The target was a bacterial DUF2958 domain-containing protein.

Target sequence: MSMRTTDPAFDLMPREIREAIPALYAQDGKGDEATVYVKFFLPATSWTWYATEFDPEDGIFFGLVVGHETELGNFALAELQQVSRYSGAILVERDLYFTPKTLAEVRRELAGQR

Starting minibinder sequence: MDDEYREFLIRRLAFLEERLERFSSRDSRDGREARKRLEKIKRALERGDLISALIYILRLEREIRRFEREEEEEEQ

A model of the two together, with the target as the first chain:
């Protein structure tokens, strides 16, 4: 079996997460108390994506994007998949050890990482 | 190799900038954010950060496609 196509880190939206993550706008008004359900990252870079919401029809997330800057915004599943392709052998992965936590907890962890 | 990929990204940016110009009168937060992202792409290219440039380009392209789709819907 091919390890890259069956490695769970490359299944960015497994059924469990698709069923748990709420639709866009469902966490409006919660601010940093909104729950993050999934974390993606590009190995060997600082690029990390934390998703609080997902629209399965258009493939659009809302969440915290950590790169050169840290900001809330929309990002697409298709974009994450294209970054993987343009990065050659380095692909965006889902953090298999991530457990749901609030944006506030994520921001505190980021601040403590330097 | 890096020169070819950088040139490719510069041309892709030029296409996005031209497409975004059509929406230059858009008086929305979305329009202002798209123009900010254009500047982030330029800065990433200037510092040689081709991965960040690519990531910002992909996001800007999606935003521009949304503006284009919305304009087409309004014309119907």
């Amino acid at each position: 079996m091919s390890m890259r196509t069956t490695d769970p880190a490359f299944d960015l939206m497994p059924r469990e997460i698709r069923e748990a993550i709420p639709a866009l706008y469902a966490q409006d008004g919660k601010g940093d108390e909104a729950t993050v359900y999934v974390k993606f990252f590009l190995p060997a870079t600082s690029w990390t994506w934390y998703a609080t919401e997902f629209d399965p029809e258009d493939g659009i997330f809302f969440g915290l994007v950590v790169g050169h800057e840290t900001e809330l915004g929309n990002f697409a599943l298709a974009e994450l998949q294209q970054v993987s392709r343009y990065s050659g052998a380095i692909l965006v992965e889902r953090d298999l050890y991530f457990t749901p936590k609030t944006l506030a907890e994520v921001r505190r962890e980021l601040a403590g990482q330097r | 190799m890096d020169d070819e990929y950088r040139e490719f990204l510069i041309r892709r940016l030029a296409f996005l900038e031209e497409r975004l110009e059509r929406f230059s009168s858009r008086d929305s937060r979305d329009g202002r954010e798209a123009r900010k992202r254009l500047e982030k792409i330029k800065r990433a290219l200037e510092r040689g950060d081709l991965i960040s440039a690519l990531i910002y380009i992909l996001r800007l392209e999606r935003e521009i496609r949304r503006f284009e789709r919305e304009e087409e819907e309004e014309e119907q």

All structures and outcomes described here were predicted by computation, and none was measured in an experiment.

The starting binder served as the reference for p.Ile51Trp + p.Leu58Met, both in its helix 3. Ile51 had only grazed target Leu42, Thr45 and Trp47, while Leu58 had rested against target Glu79, Gln82 and Val83. The pair was computed to be strongly unfavorable. No reliable bound arrangement emerged, so new contacts could not be assigned. A bulky tryptophan may have crowded the interface, although its effect could not be separated from that of the methionine.

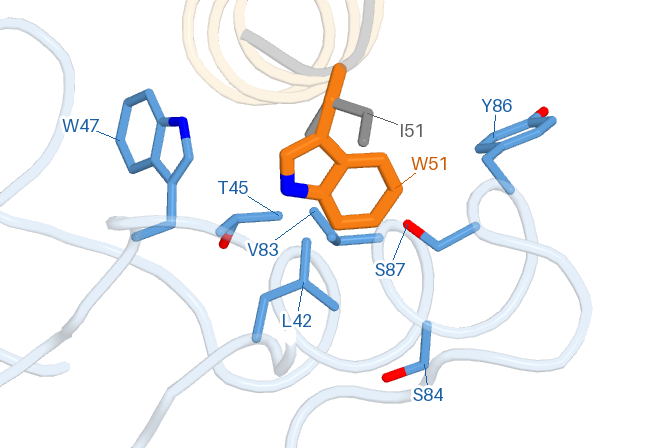
The p.Ile51Trp substitution is overlaid on the reference pose near target Leu42, Thr45 and Trp47, with the old side chain gray, the new one orange and target residues blue. Each close-up shows one of several predicted models, with close polar atoms joined by dashes; a bond that most other predictions lack is treated as absent in the text.

In p.Lys36Arg + p.Arg37His + p.Arg66Met, two binder residues changed in helix 2 and one in helix 3, none of which had touched the target consistently. This design was a better predicted binder and became the reference. Arg36 formed a salt bridge with target Glu71, whereas His37 and Met66 made no lasting contact. Elsewhere, binder Ile51 met target Arg85, and binder Leu54 and Arg59 let go of target Tyr86 and Glu71, respectively. Arginine's long reach and broad charged tip plausibly suited the glutamate, though the gain belonged to the three substitutions together.

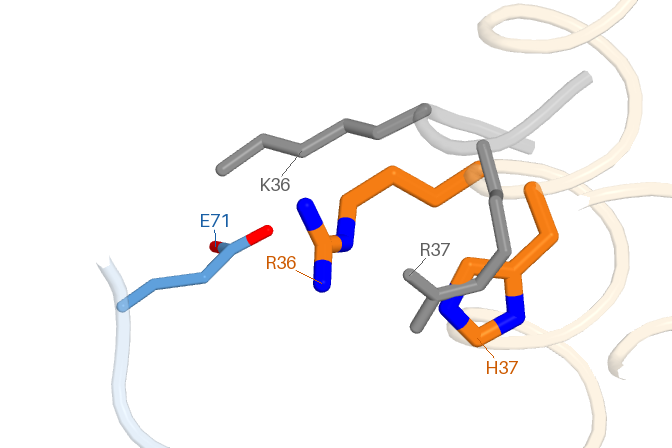
Binder substitutions p.Lys36Arg + p.Arg37His are shown with target Glu71.

The design p.Leu13Met + p.Arg36Lys + p.Ile55Val altered each binder helix. Leu13 had no stable partner on the target, Arg36 had paired with target Glu71, and Ile55 had nestled among target Trp47, Trp49 and Val83. The result was a poorer predicted binder. Lys36 did not hold the salt bridge, and Val55, shorter by one carbon, no longer reached target Trp49. Either loss could have outweighed the new packing by binder Ile51, Leu54 and Leu58.

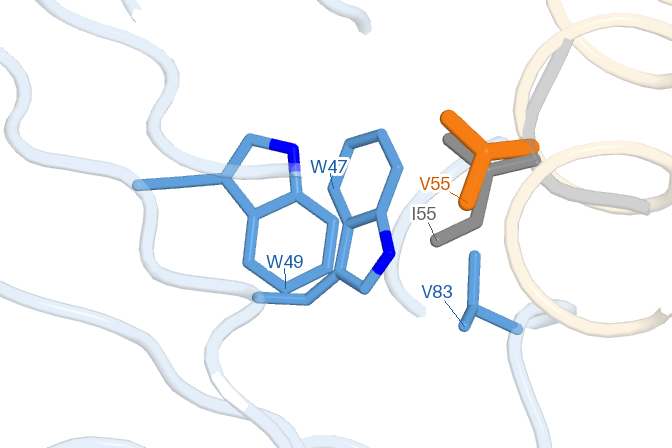
The p.Ile55Val site appears beside target Trp47, Trp49 and Val83.

Two arginines of binder helix 3 were replaced in p.Arg59Ile + p.Arg62Ser. Both had lain against target Glu79 and formed salt bridges with it, and Arg62 had also touched target Ile60. This change was computed to be highly unfavorable, and the binder could not be placed with confidence. Neither isoleucine nor serine carries a charge, so the acidic Glu79 was probably left without a suitable partner.

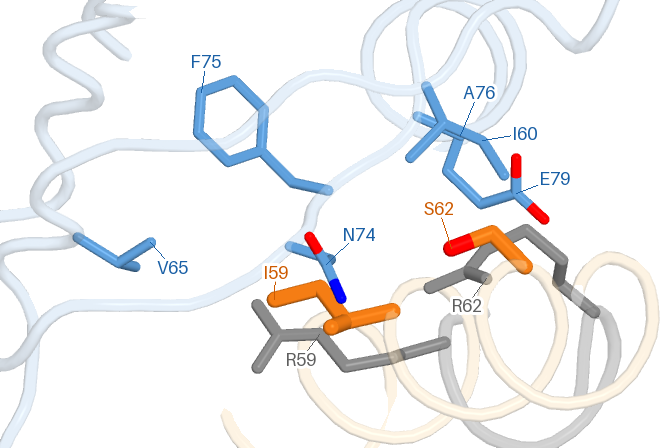
Target Ile60, Asn74 and Glu79 are drawn around p.Arg59Ile + p.Arg62Ser.

Next came p.Arg36Val + p.Leu54Glu. Binder Arg36 had bridged to target Glu71, while Leu54, in helix 3, had merely brushed target Val83 and Ser84. The design was a poorer predicted binder than the reference. Glu54 hydrogen-bonded to the backbone of target Ser84, but Val36 made no regular contact, and binder Ile51 and Arg62 lost packing on target Arg85 and Glu79, respectively. The added hydrogen bond apparently did not repay the lost salt bridge and packing.

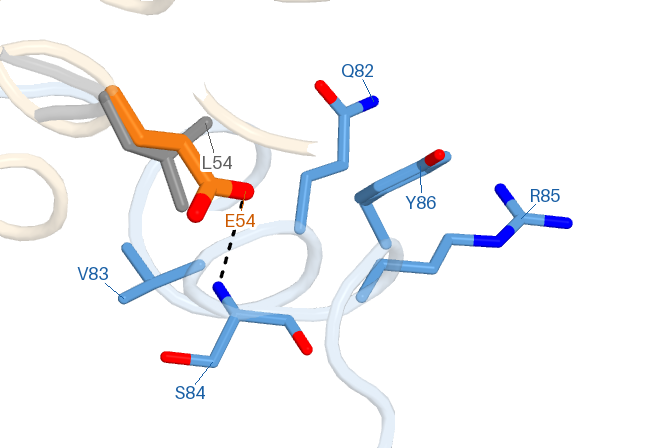
The p.Leu54Glu substitution is shown with target Val83, Ser84 and Arg85.

With p.Ile55Val + p.Arg62Val, valine took two places on binder helix 3. Ile55 had contacted target Trp47, Trp49 and Val83, and Arg62 had engaged target Ile60 and Glu79. A far poorer predicted binder resulted, with no dependable model of the complex. Because an earlier design containing Val55 had still docked, suspicion fell on the loss of Arg62, alone or in combination.

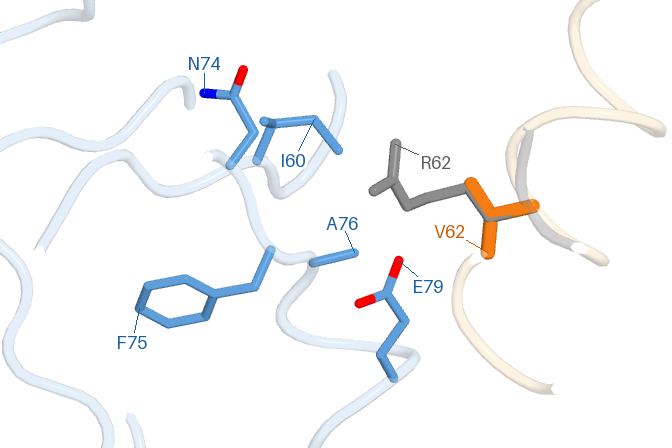
An overlay on the reference pose places p.Arg62Val near target Ile60, Asn74 and Glu79.

Binder helix 2 carried all of p.Arg36His + p.Lys40Val + p.Arg47Lys. Arg36 had paired with target Glu71, Lys40 with target Glu69 and Glu71, and Arg47 had both touched and hydrogen-bonded to target His68. Together the substitutions were computed to be unfavorable. Val40 leaned on target His68, but His36 and Lys47 found no consistent partner. Although binder Arg59 regained target Glu71, removing two positive charges opposite an acidic patch was a likely cost.

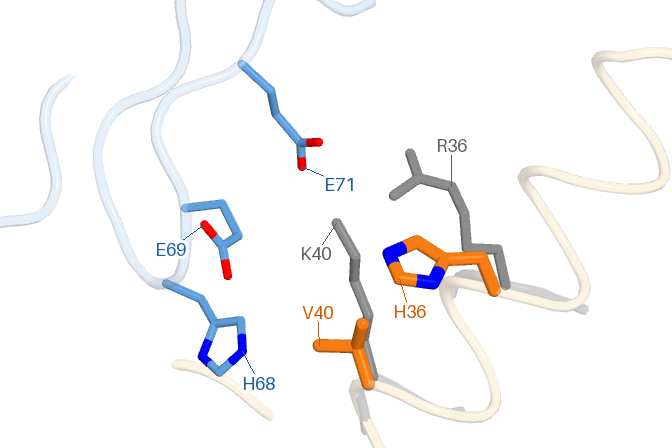
Target His68, Glu69 and Glu71 accompany p.Arg36His + p.Lys40Val.

The pair p.Ile51Asp + p.Leu58His replaced binder side chains that had lain against target Arg85 and against target Gln82 and Val83, respectively. It was computed to be very unfavorable, and no trustworthy pose was found. Aspartate might have seemed a match for target Arg85, but position 51 also lay near the hydrophobic target residues Leu42 and Trp47. Stripping water from a charge there, or from a polar histidine beside target Val83, may have been too costly.

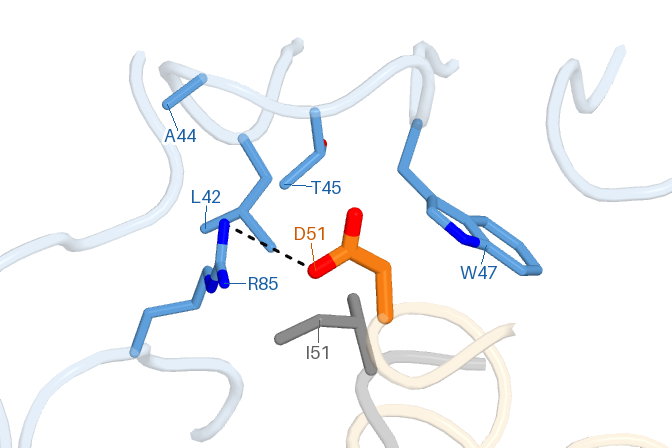
The p.Ile51Asp site is shown among target Leu42, Trp47 and Arg85.

In p.Ser52His + p.Tyr56Met, both original residues of binder helix 3 had pressed against target Trp47, with Ser52 also forming a hydrogen bond to it. This made a poorer predicted binder. His52 touched target Trp47 and His68 without that hydrogen bond, and Met56 had no persistent contact. A small hydroxyl side chain and an aromatic ring seemed to fit around the tryptophan better than their replacements did.

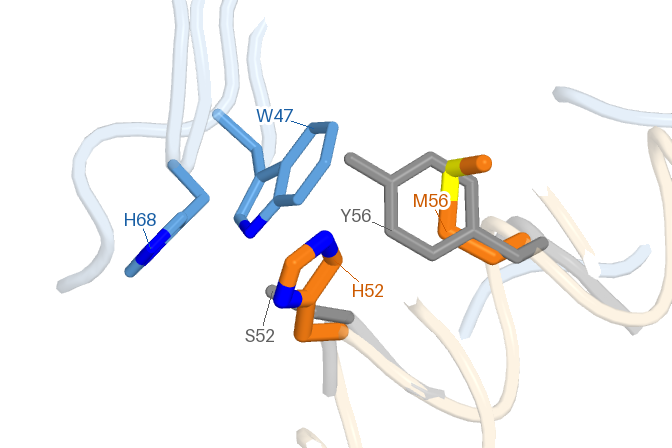
Binder substitutions p.Ser52His + p.Tyr56Met appear with target Trp47 and His68.

The design p.Lys40Gln + p.Arg69Glu made the binder more negative. Lys40 had formed salt bridges with target Glu69 and Glu71, whereas binder Arg69, in helix 3, had no regular contact. The combination was computed to be favorable and was carried forward as the reference. Gln40 hydrogen-bonded to target Glu69. Binder His37 and Arg59 picked up target Glu71, and Arg59 also reached target Val65, while binder Arg62 left target Ile60. A neutral polar residue thus appeared sufficient at position 40, perhaps because its neighbors could satisfy the glutamates.

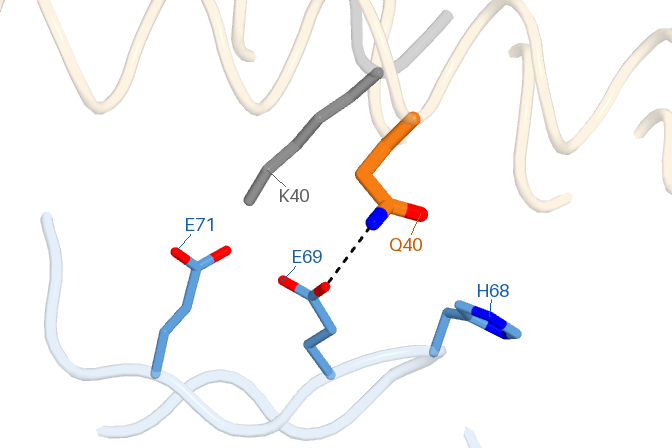
The p.Lys40Gln substitution is drawn with target His68, Glu69 and Glu71.

All three binder helices changed in p.Phe8Leu + p.Arg36Tyr + p.Ile55Lys. Phe8 had no lasting contact, Arg36 by now bridged to target Glu69 and Glu71, and Ile55 still sat among target Trp47, Trp49 and Val83. The design was a much poorer predicted binder and could not be reliably positioned. Putting a charged lysine into a hydrophobic patch was a plausible cause, compounded by removing the arginine's salt bridges.

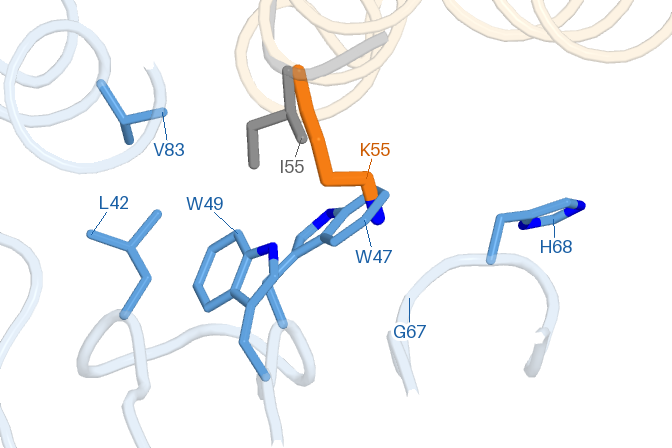
Laid onto the reference pose, p.Ile55Lys is shown with target Trp47, Trp49 and Val83.

Before p.Glu33Ala + p.Tyr56Trp, Glu33 in binder helix 2 had been close to the like charge of target Glu71, and binder Tyr56 had touched target Trp47 and His68. These substitutions were computed to be unfavorable. Ala33 made no steady contact, Trp56 kept only target Trp47, and binder Arg59 lost target Val65. Any relief of charge repulsion was apparently outweighed, possibly by a poorer fit of the larger ring.

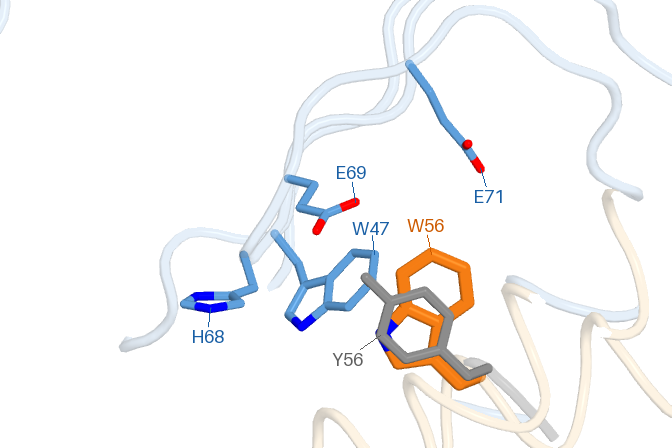
Target Trp47 and His68 are shown beside p.Tyr56Trp.

Tryptophan had different companions in p.Phe8Leu + p.Arg47Lys + p.Tyr56Trp. Binder Phe8 had no stable target partner, Arg47 had leaned on target His68, and Tyr56 on target Trp47 and His68. Relative to the reference, this was a poorer predicted binder. Leu8 and Lys47 made no consistent contact, and Trp56 again missed target His68, although binder Asp49 gained a hydrogen bond to it. The repetition suggested that tyrosine suited position 56 better, but neither design isolated that substitution.

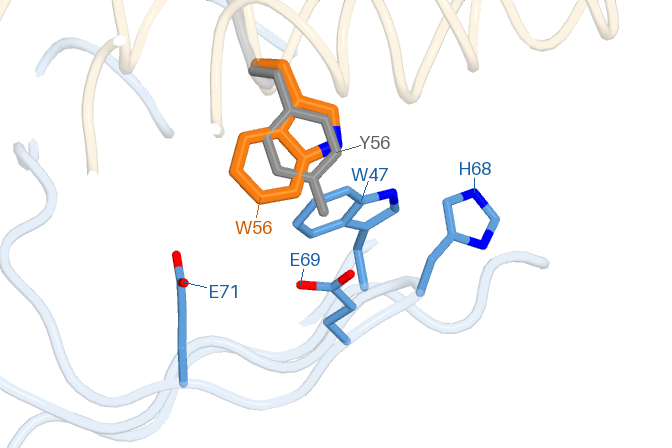
The p.Tyr56Trp site appears with target Trp47, His68, Glu69 and Glu71.

In p.Arg36Gln + p.Leu54His, the outgoing binder arginine had paired with target Glu69 and Glu71, and the leucine had just skimmed target Val83. The exchange was computed to be unfavorable. Neither new residue engaged the target steadily, and binder Ile51 lost its packing on target Leu42. Like lysine, valine and histidine before it, glutamine failed to hold the glutamates from position 36, suggesting a need for both charge and reach.

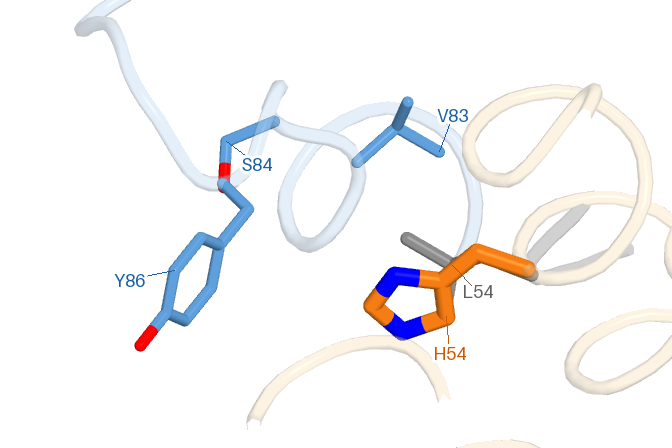
Target Val83, Ser84 and Tyr86 are drawn near p.Leu54His.

The design p.Arg47Gln + p.Ile64Val changed a binder helix 2 residue that had rested on target His68 and a helix 3 residue with no regular contact. It was a better predicted binder and took over as the reference. Gln47 only grazed target His68, and Val64 remained unengaged. However, binder Asp49 and Ser52 both gained hydrogen bonds to that histidine, with Ser52 also packing against it. Binder His37 and Arg59 released target Glu71 and Val65, respectively. Removing the bulky arginine may have let the histidine settle against other partners, though Val64 could also have contributed.

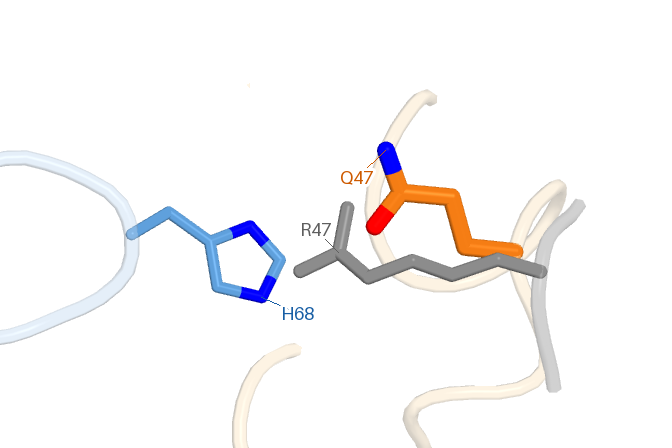
The p.Arg47Gln substitution is shown with target His68.

Binder helix 1 received p.Tyr5Phe + p.Glu7Ala, at positions that had made no lasting target contact. The pair was computed to be about neutral, and the reference was kept. Phe5 met target Tyr86, Ala7 found no partner, and binder Arg43 gained a salt bridge with target Glu69. The added contacts did not explain the unchanged outcome.

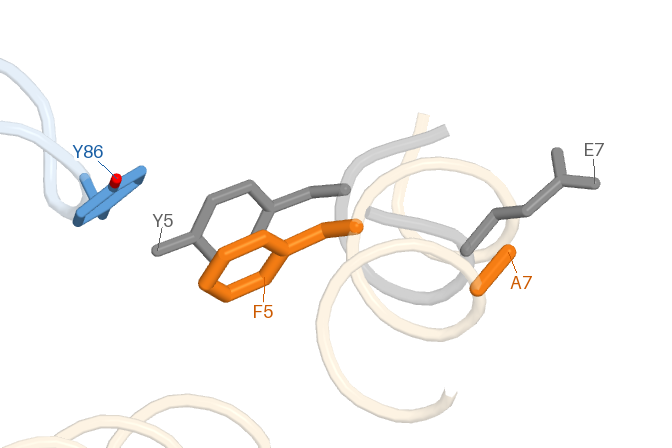
Binder substitutions p.Tyr5Phe + p.Glu7Ala appear with target Tyr86.

Adjacent residues of binder helix 3 changed in p.Glu61Lys + p.Arg62Thr. Glu61 had no steady partner, while Arg62 had hydrogen-bonded to the backbone of target Asn74 and held target Glu79 through packing and a salt bridge. The outcome was a far poorer predicted binder. Lys61 did not engage the target, Thr62 only brushed target Ile60, Ala76 and Glu79, and binder Gln40 lost its bond to target Glu69. A positive charge next door seemed unable to stand in for the arginine.

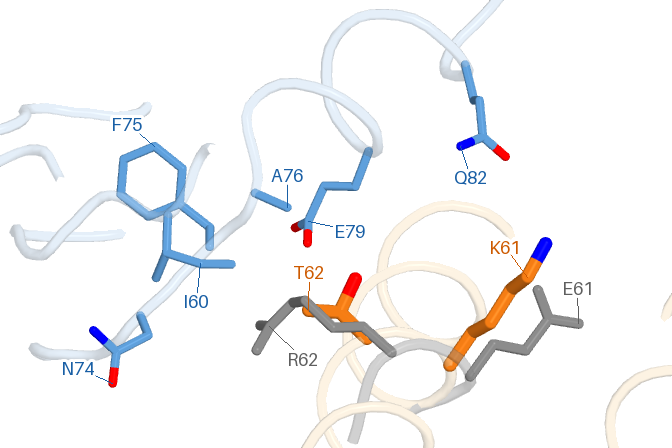
Target Ile60, Asn74, Ala76 and Glu79 surround p.Glu61Lys + p.Arg62Thr.

In p.Glu21Asp + p.Arg62Thr, binder Glu21 of helix 1 had no consistent contact, and Arg62 had again held target Asn74 and Glu79. This design was computed to be strongly unfavorable. Thr62 managed a hydrogen bond to target Glu79, but the salt bridge and backbone bond were gone, as was the bond from binder Gln40 to target Glu69. New contacts by binder Tyr5, His37 and Arg59 did not compensate. With two different companions giving similar results, p.Arg62Thr was the probable cause.

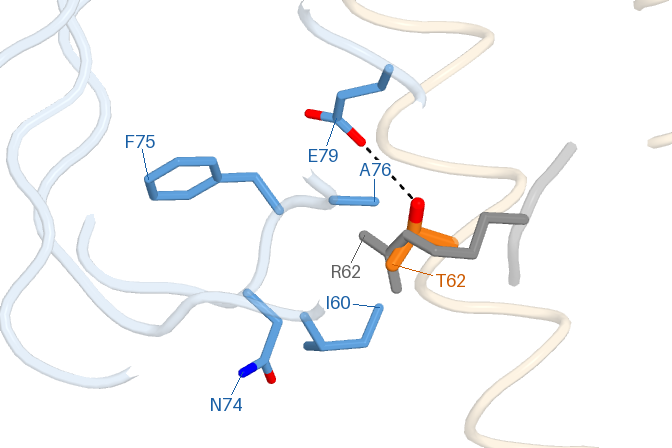
The p.Arg62Thr site is drawn with target Ile60, Asn74 and Glu79.

The substitutions p.Leu58Val + p.Arg62Leu lay a turn apart on binder helix 3. Leu58 had contacted target Glu79 and Gln82, and Arg62 target Asn74 and Glu79. They gave a much poorer predicted binder, for which no convincing complex was modelled. Leucine could supply neither the arginine's charge nor its hydrogen bonds, and shortening residue 58 may have added to the damage.

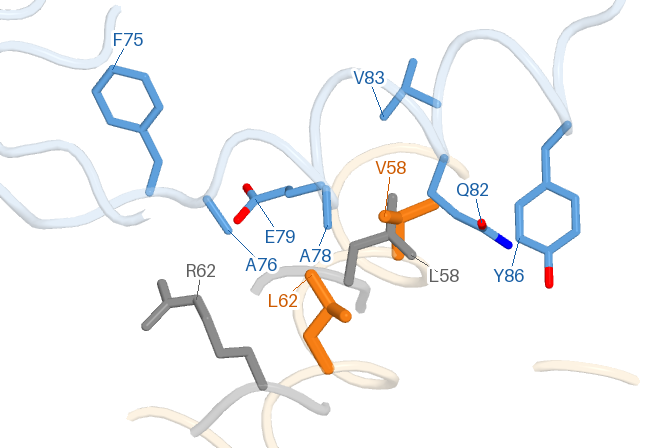
Target Ala76, Glu79, Gln82 and Val83 are shown with p.Leu58Val + p.Arg62Leu.

The best design overall carried p.Lys36Arg + p.Arg37His + p.Lys40Gln + p.Arg47Gln + p.Ile64Val + p.Arg66Met + p.Arg69Glu. It was a far better predicted binder than the starting design, and its interface was modelled with confidence.

Final sequence: MDDEYREFLIRRLAFLEERLERFSSRDSRDGREARRHLEQIKRALEQGDLISALIYILRLEREVRMFEEEEEEEEQ

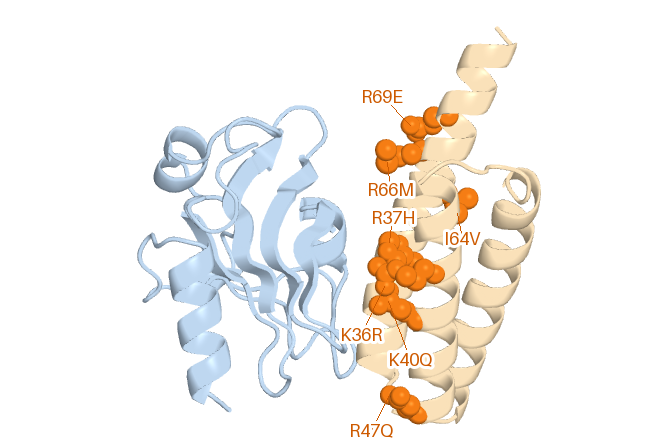
The whole final complex is shown with the target pale blue, the binder pale orange and side chains that differ from the start as orange spheres.

For this target, the predictions favored a binder whose helix 3 combined hydrophobic packing with well-placed arginines. Binder Ile55 fitted against target Trp47, Trp49 and Val83, flanked by the nonpolar Ile51 and Leu58. The binder's small Ser52 and aromatic Tyr56 held target Trp47 and His68, helped at the histidine by Asp49 in the preceding loop. Binder Arg62 linked target Glu79 and the Asn74 backbone, and every design that replaced it was a far poorer predicted binder. Opposite target Glu69 and Glu71, the models preferred binder Arg36, supported by Arg59 and a hydrogen-bonding Gln40.

The predictions argued against replacing binder Arg36 or Arg62, shortening or charging position 55, enlarging positions 52 or 56, and disturbing the aliphatic pair at 51 and 58, although each of these lessons came from combined substitutions. Positive charge was dispensable at binder positions 40 and 47, so what the models favored was arginine at the particular positions from which it could reach the target's glutamates.